Interviewer: A helical tyrosine stands at one side of this site, across a hydrophobic patch from an exposed strand. The target is a DUF1257 domain-containing protein from Spirochaetaceae.

Its sequence is: MSHFTQVKTKIRNIEVLKQALKNLGIAYTEAAEGTTLSIKGWEQETAQARISIETGCSYPIGVTLNDKGEAEFVADWWAIETWTERKQTDILAEFTRQYAYETVMDKVRSSGYDVVTEESDSEERVRVVVRKWT

The 75-residue minibinder starts as: MVVYARLEYVIKNGEAFYRITIELVNDDGEEIFYIDLEFFGYTEDEAEELFEDIVADLRKRLSVKAEKNLGPIYE

Backbone model:
């Protein structure tokens, strides 16, 4: 029985996604142009993807692009949840949090203002103080 | 998944600043991310421009509900 499922997103900027993974310290491999990577599933099942994200177990998360250029995550989520003891929703929330954070901070830093402090109570709550020089 | 974005004018401990908050909520209604940006030395026009830029960029990729509360909040 196949445990592969796809999770649709509205993410159209793969470069921002890759930056988010890098900043999370999550390793990934990207397929060469015109090629795909094989994503391992349970009992020798496979799927094809443009990016393979390491999960800490033998079952990676694949990234594909739909006809609109939007990212979709494809993986054997049962295998991943079984061997990592992490839920699909928690893993994807981590990616989405980092993506949103990078988007906001890119705008703040490109505005030419100084970030004075950046504090977090957890990975989920961040406080940033920005000051104008004049 | 939905983003709630707010621009607020805040007076706290005698100090005035603009606050932008971005809250990411999953389909179950749980907050999965929150960021609080406090801007000192900004004019209202500058704060609104930055807020509009952030919301516009987020809306290209995420569903965003935005609001403003500029008749100040005393804390």
């Amino acid at each position: 029985m196949s445990h592969f499922t796809q999770v649709k997103t509205k993410i159209r900027n793969i470069e921002v996604l890759k930056q988010a993974l890098k900043n999370l310290g999550i390793a990934y491999t990207e397929a060469a142009e015109g090629t795909t990577l094989s994503i391992k599933g349970w009992e020798q099942e496979t799927a094809q993807a443009r990016i393979s994200i390491e999960t800490g177990c033998s079952y990676p998360i694949g990234v594909t692009l739909n006809d609109k250029g939007e990212a979709e995550f494809v993986a054997d989520w049962w295998a991943i949840e079984t061997w990592t003891e992490r839920k699909q929703t928690d893993i994807l929330a981590e990616f989405t949090r980092q993506y949103a954070y990078e988007t906001v901070m890119d705008k703040v830093r490109s505005s030419g203002y100084d970030v004075v402090t950046e504090e977090s109570d957890s990975e989920e709550r961040v406080r940033v103080v920005v000051r104008k020089w004049t | 998944m939905v983003v709630y974005a707010r621009l607020e004018y805040v007076i706290k401990n005698g100090e005035a600043f603009y606050r932008i908050t971005i809250e990411l909520v999953n389909d179950d209604g749980e907050e999965i991310f929150y960021i609080d940006l406090e801007f000192f030395g900004y004019t209202e026009d500058e704060a609104e421009e930055l807020f509009e830029d952030i919301v516009a960029d987020l809306r290209k990729r995420l569903s965003v509900k935005a609001e403003k509360n500029l008749g100040p909040i005393y804390e």

How do they fit together?

Designer: The binder's third strand pairs with target residues E124 to K132, while its helix lies against the target helix carrying that tyrosine, Y99. Every structure and binding effect we discuss is computed, not measured.

Interviewer: What happens in the first trial, I35→K + F39→P + F40→A + I54→V?

Designer: Predicted binding is weaker, and the binder has no reliable placement. Originally, strand residues I35, F39 and F40 touch target V126, V130 and V129, respectively, and helical I54 meets target K107. Burying a charge or putting proline in the paired strand could be responsible, but the mutations aren't separated.

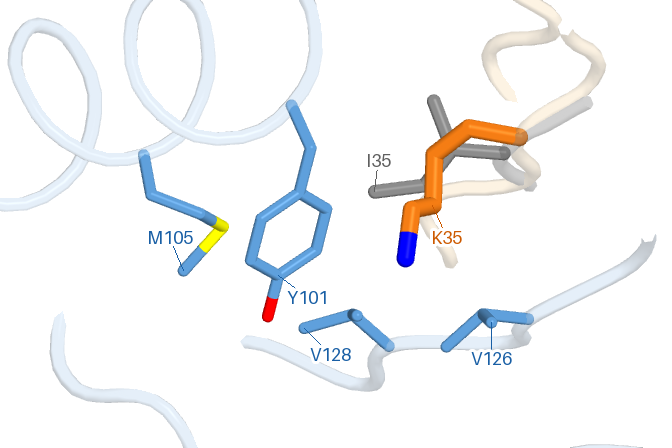
I35→K near target Y101, V126 and V128, with the old side chain gray, the new one orange and target residues blue. In every panel, a dashed line is a polar contact in that particular model; the text follows the consensus of the predictions, so the two can differ.

Interviewer: And I35→L alone?

Designer: The modelled interface improves. Leucine keeps target Y101 and V126 and trades V128 for V104, so its different branching may fit better between the target's strand and helix. This becomes the template, the best design so far, on which further mutations are made.

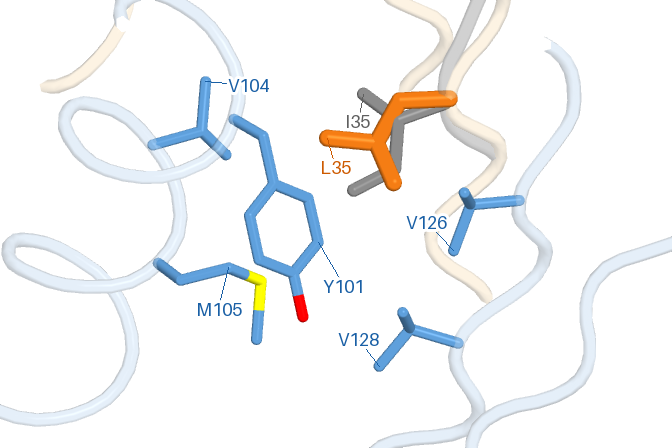
I35→L among target Y101, V104, V126 and V128.

Interviewer: What about I54→E, in the binder's helix?

Designer: It is predicted to impair binding severely, leaving no dependable pose. Isoleucine rests against target V104 and K107. Glutamate might seem a partner for that lysine, but the position probably needs nonpolar packing against the valine and the lysine's hydrocarbon stem.

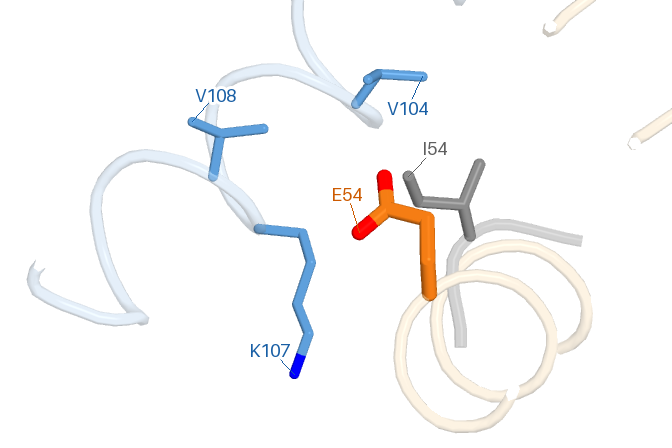
I54→E beside target V104, K107 and V108.

Interviewer: On the third strand, how does F33→Y fare?

Designer: Predicted binding is about the same. Either ring lies against target R97, Y101 and E124. Tyrosine also reaches V126, without evident benefit, so phenylalanine stays.

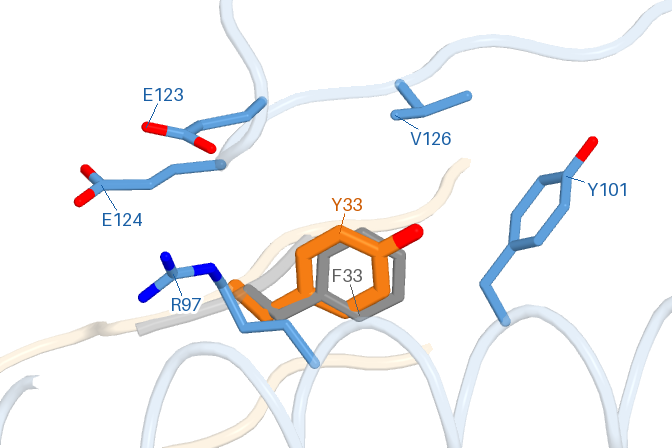
F33→Y with target R97, Y101, E124 and V126.

Interviewer: And I32→L + L35→K + L37→F + F40→L, all along that strand?

Designer: The modelled interaction gets much weaker, and the new contacts can't be trusted. In the template, these positions touch target A93, V104, V128 and V129, among others. Lysine again replaces a hydrophobic residue at 35, which makes it a suspect, though it never appears alone.

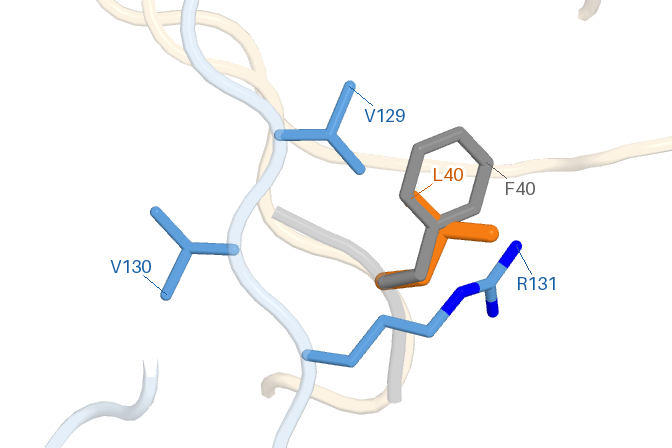
F40→L near target V129, V130 and R131, with the variant laid onto the template's pose.

Interviewer: What does R61→F do, at the end of the binder's helix?

Designer: Predicted binding is much stronger, and this becomes the template. Arginine hydrogen-bonds to target Y99. Phenylalanine gives up that bond and target N13, still touches K10, I11 and Y99, and adds A100 and T103. A neutral ring plausibly suits this patch better than a positive charge near target K10.

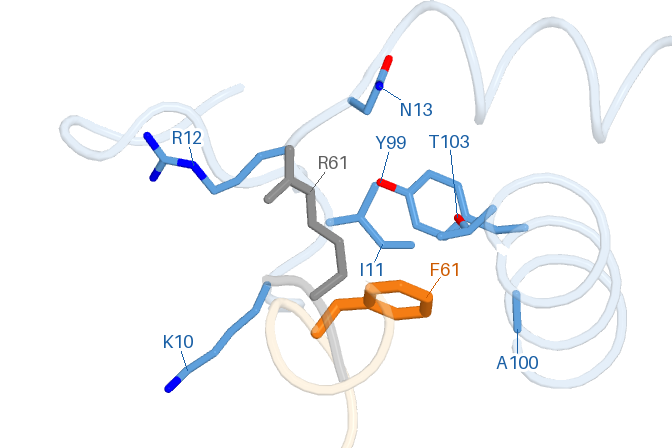
R61→F among target K10, I11, Y99, A100 and T103.

Interviewer: And L62→F, in the adjoining loop?

Designer: The modelled interface deteriorates sharply. The ring keeps leucine's contact with target T96 and adds A100, while binder L58 loses A100. With binder F61 already there, another ring may crowd the patch.

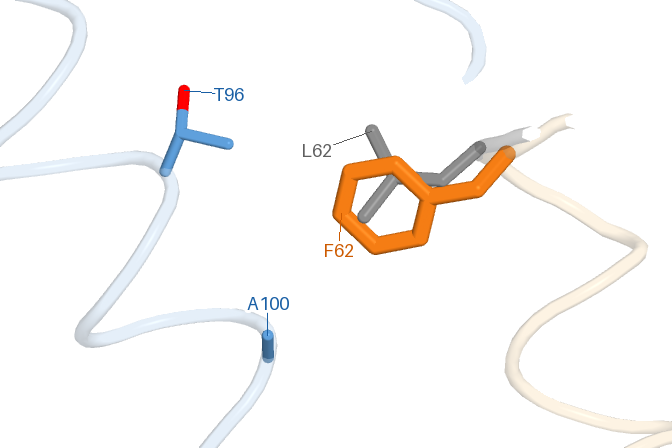
L62→F beside target T96 and A100.

Interviewer: How about L58→F, within the helix?

Designer: That is expected to hurt considerably. Both side chains touch target A100 and V104, so those contacts don't explain it. Neighbours shift, with binder L35 losing target Y101, which suggests the extra bulk disturbs the packing.

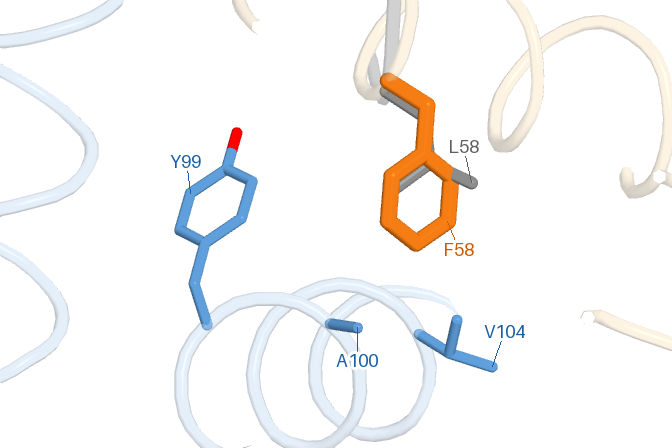
L58→F near target Y99, A100 and V104, with the old binder laid onto the new pose.

Interviewer: What comes of L24→R + L37→P + F40→M + D53→T?

Designer: Predicted binding is far weaker. On the second strand, position 24 loses target R97 and finds no stable partner. The other three keep their contacts, including methionine's backbone bonds to target V130 and K132. Proline may strain the strand, or arginine may fit poorly, but neither is isolated.

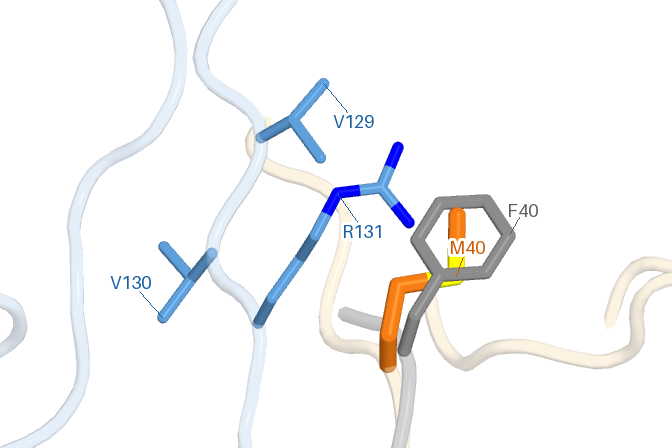
F40→M alongside target V129, V130 and R131.

Interviewer: And F39→V + Y42→P + F61→S + L62→F?

Designer: Together they are predicted to improve binding, and all four enter the template. V39 keeps target V130 and trades V108 for Y113, while P42, in a loop, retains Y113 but loses V130. S61 hydrogen-bonds to target Y99 and the backbone of target R12, and F62 covers target T96, Y99 and A100. Since L62→F is expected to hurt beside F61, serine may be making room for the ring, although no single mutation can take the credit.

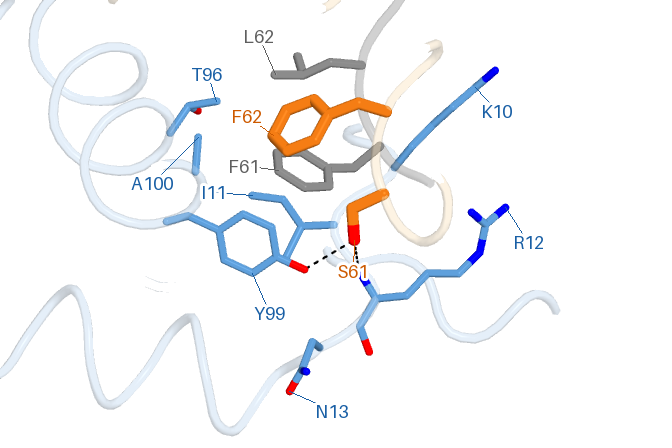
F61→S + L62→F with target R12, T96, Y99 and A100.

Interviewer: Back on the paired strand, what about D36→E?

Designer: The modelled interaction is essentially unchanged, so aspartate stays. Both acids touch target R127 and bond to V126 and V128 through the backbone, which a longer side chain needn't disturb.

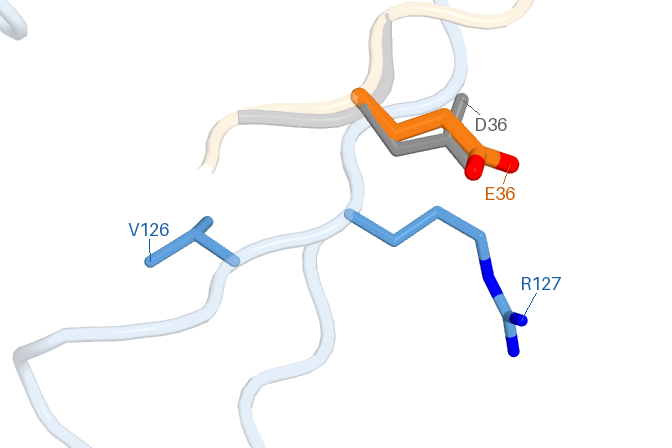
D36→E next to target V126 and R127.

Interviewer: How does S61→K fare?

Designer: It is predicted to impair binding greatly. Lysine still touches target Y99 but loses serine's hydrogen bonds to it and to target R12. It also returns a long, positive side chain to the vicinity of target K10 and R12, where repulsion or crowding is plausible.

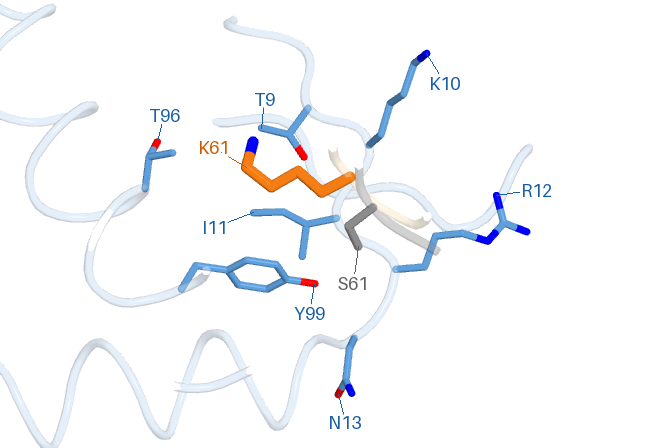
S61→K near target K10, R12 and Y99.

Interviewer: And Y34→Q + E46→W + S61→Q + F62→V?

Designer: The modelled interface deteriorates. Q34 preserves the strand pairing, and Q61 keeps serine's hydrogen-bond partners. However, W46 in the helix gives up a salt bridge to target K132 for packing and a backbone bond to target Y113, while V62 has no lasting hold on the target. The missing charge or the missing ring could account for it.

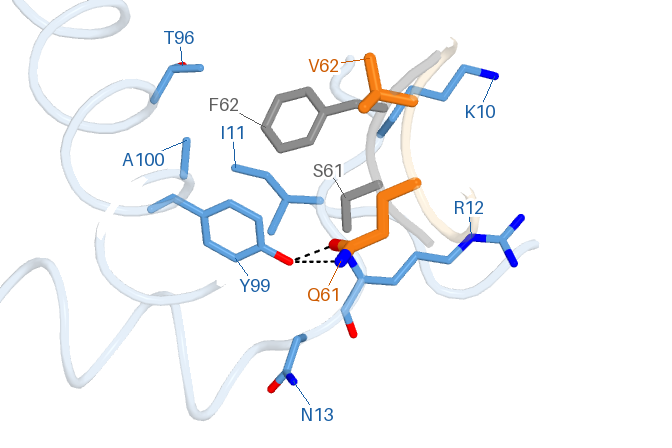
S61→Q + F62→V with target R12, T96, Y99 and A100.

Interviewer: What does K60→I do, late in the helix?

Designer: Predicted binding holds level, and lysine stays. A backbone hydrogen bond to target R12 gives way to packing against the same residue, apparently an even exchange.

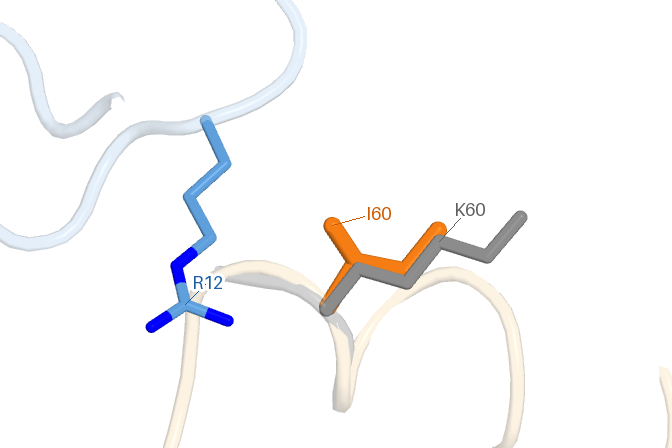
K60→I beside target R12.

Interviewer: And Y34→D, on the strand?

Designer: It is expected neither to help nor to hurt. The backbone bonds to target E124 and V126 persist. Target R125 loses both the tyrosine's packing and its salt bridge with binder E31, so these seem dispensable.

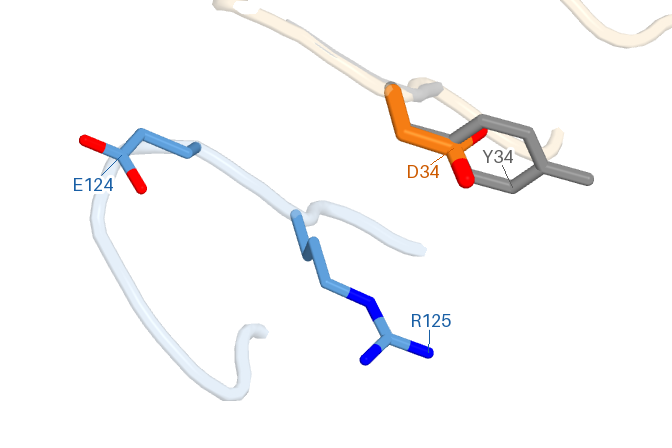
Y34→D by target E124 and R125.

Interviewer: Further along, what about E38→Q?

Designer: The modelled interaction stays about as strong. Glutamine loses the salt bridge to target R127 and the contact with V129, but keeps the backbone bonds to V128 and V130. Here the pairing appears to matter more than the charge.

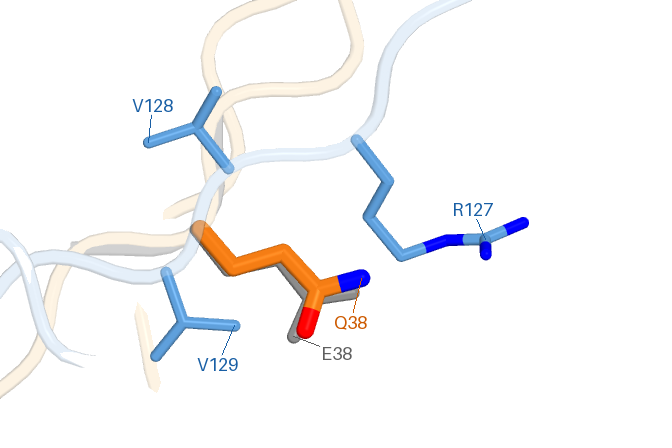
E38→Q opposite target R127, V128 and V129.

Interviewer: How does Y34→T compare with the template?

Designer: There is no appreciable change in predicted binding, so tyrosine remains. Threonine maintains the backbone bonds and touches target R125. Aromatic, acidic and small polar side chains all appear acceptable here.

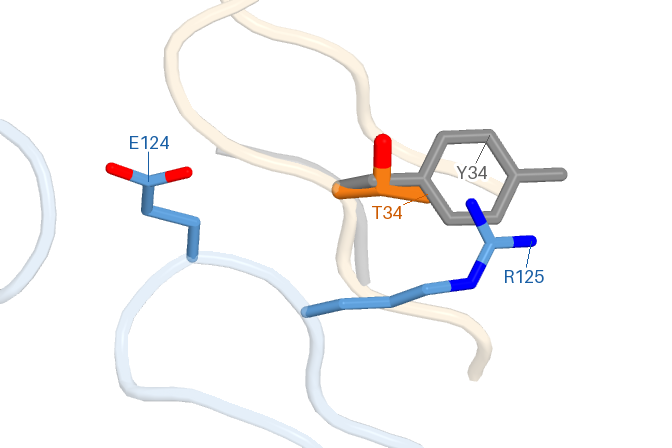
Y34→T by target E124 and R125.

Interviewer: And P42→V + E46→R + L50→M + L58→M?

Designer: Predicted binding is weaker. V42 still touches target Y113, but R46 puts a positive charge beside target K132 in place of a salt bridge. Along the helix, M50 loses target K107, and M58 trades target V104 for A100. Repulsion is a reasonable guess, though altered packing may contribute.

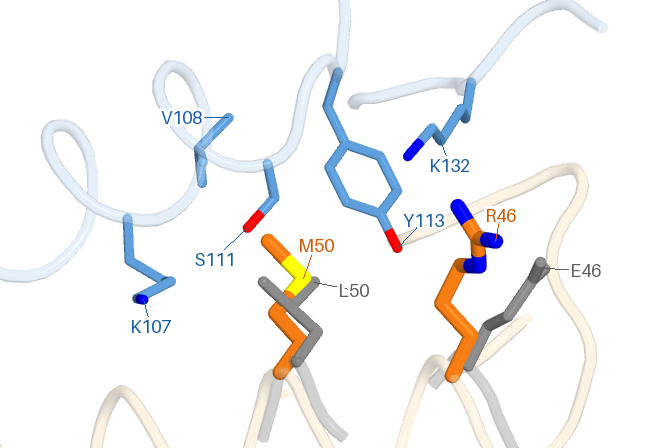
L50→M + E46→R with target K107, V108, Y113 and K132.

Interviewer: Which design ranks highest overall?

Designer: The template from the tenth trial, which differs from the start by I35→L + F39→V + Y42→P + R61→S + L62→F. Its predicted binding is much stronger than the start's, and its interface is modelled with confidence.

Its sequence is: MVVYARLEYVIKNGEAFYRITIELVNDDGEEIFYLDLEVFGPTEDEAEELFEDIVADLRKSFSVKAEKNLGPIYE

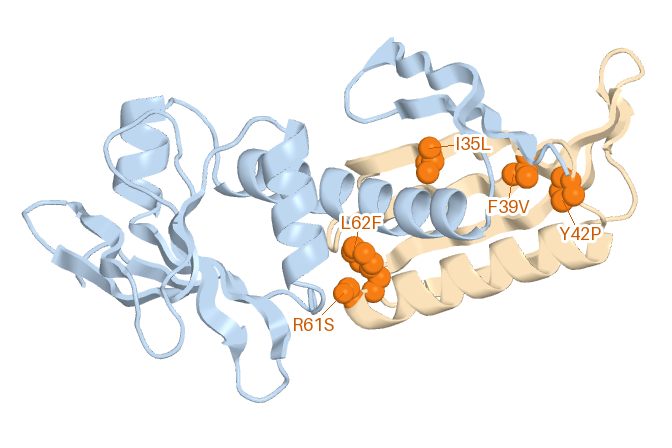
The final complex, with the target pale blue, the binder pale orange and side chains that differ from the start as orange spheres.

Interviewer: So what does this target want from a binder?

Designer: The predictions favor a strand whose positions 34, 36, 38 and 40 pair through the backbone with target E124 to K132. The first three tolerate the single substitutions tried, while F40 is never changed alone. Between them, the favored side chains are hydrophobic, notably leucine at 35, with an aromatic ring nearby at 33. On the binder's helix, the models prefer isoleucine at 54 and leucine at 58 against target V104, and possibly an acid at 46 facing target K132. Near target Y99, they favor one phenylalanine, either at 61, or at 62 with a hydrogen-bonding serine at 61.

They disfavor rings at both 61 and 62, a long positive side chain at 61, glutamate at 54 and phenylalanine at 58. Lysine at 35 and proline within the paired strand also look risky, though that evidence comes only from combined mutations.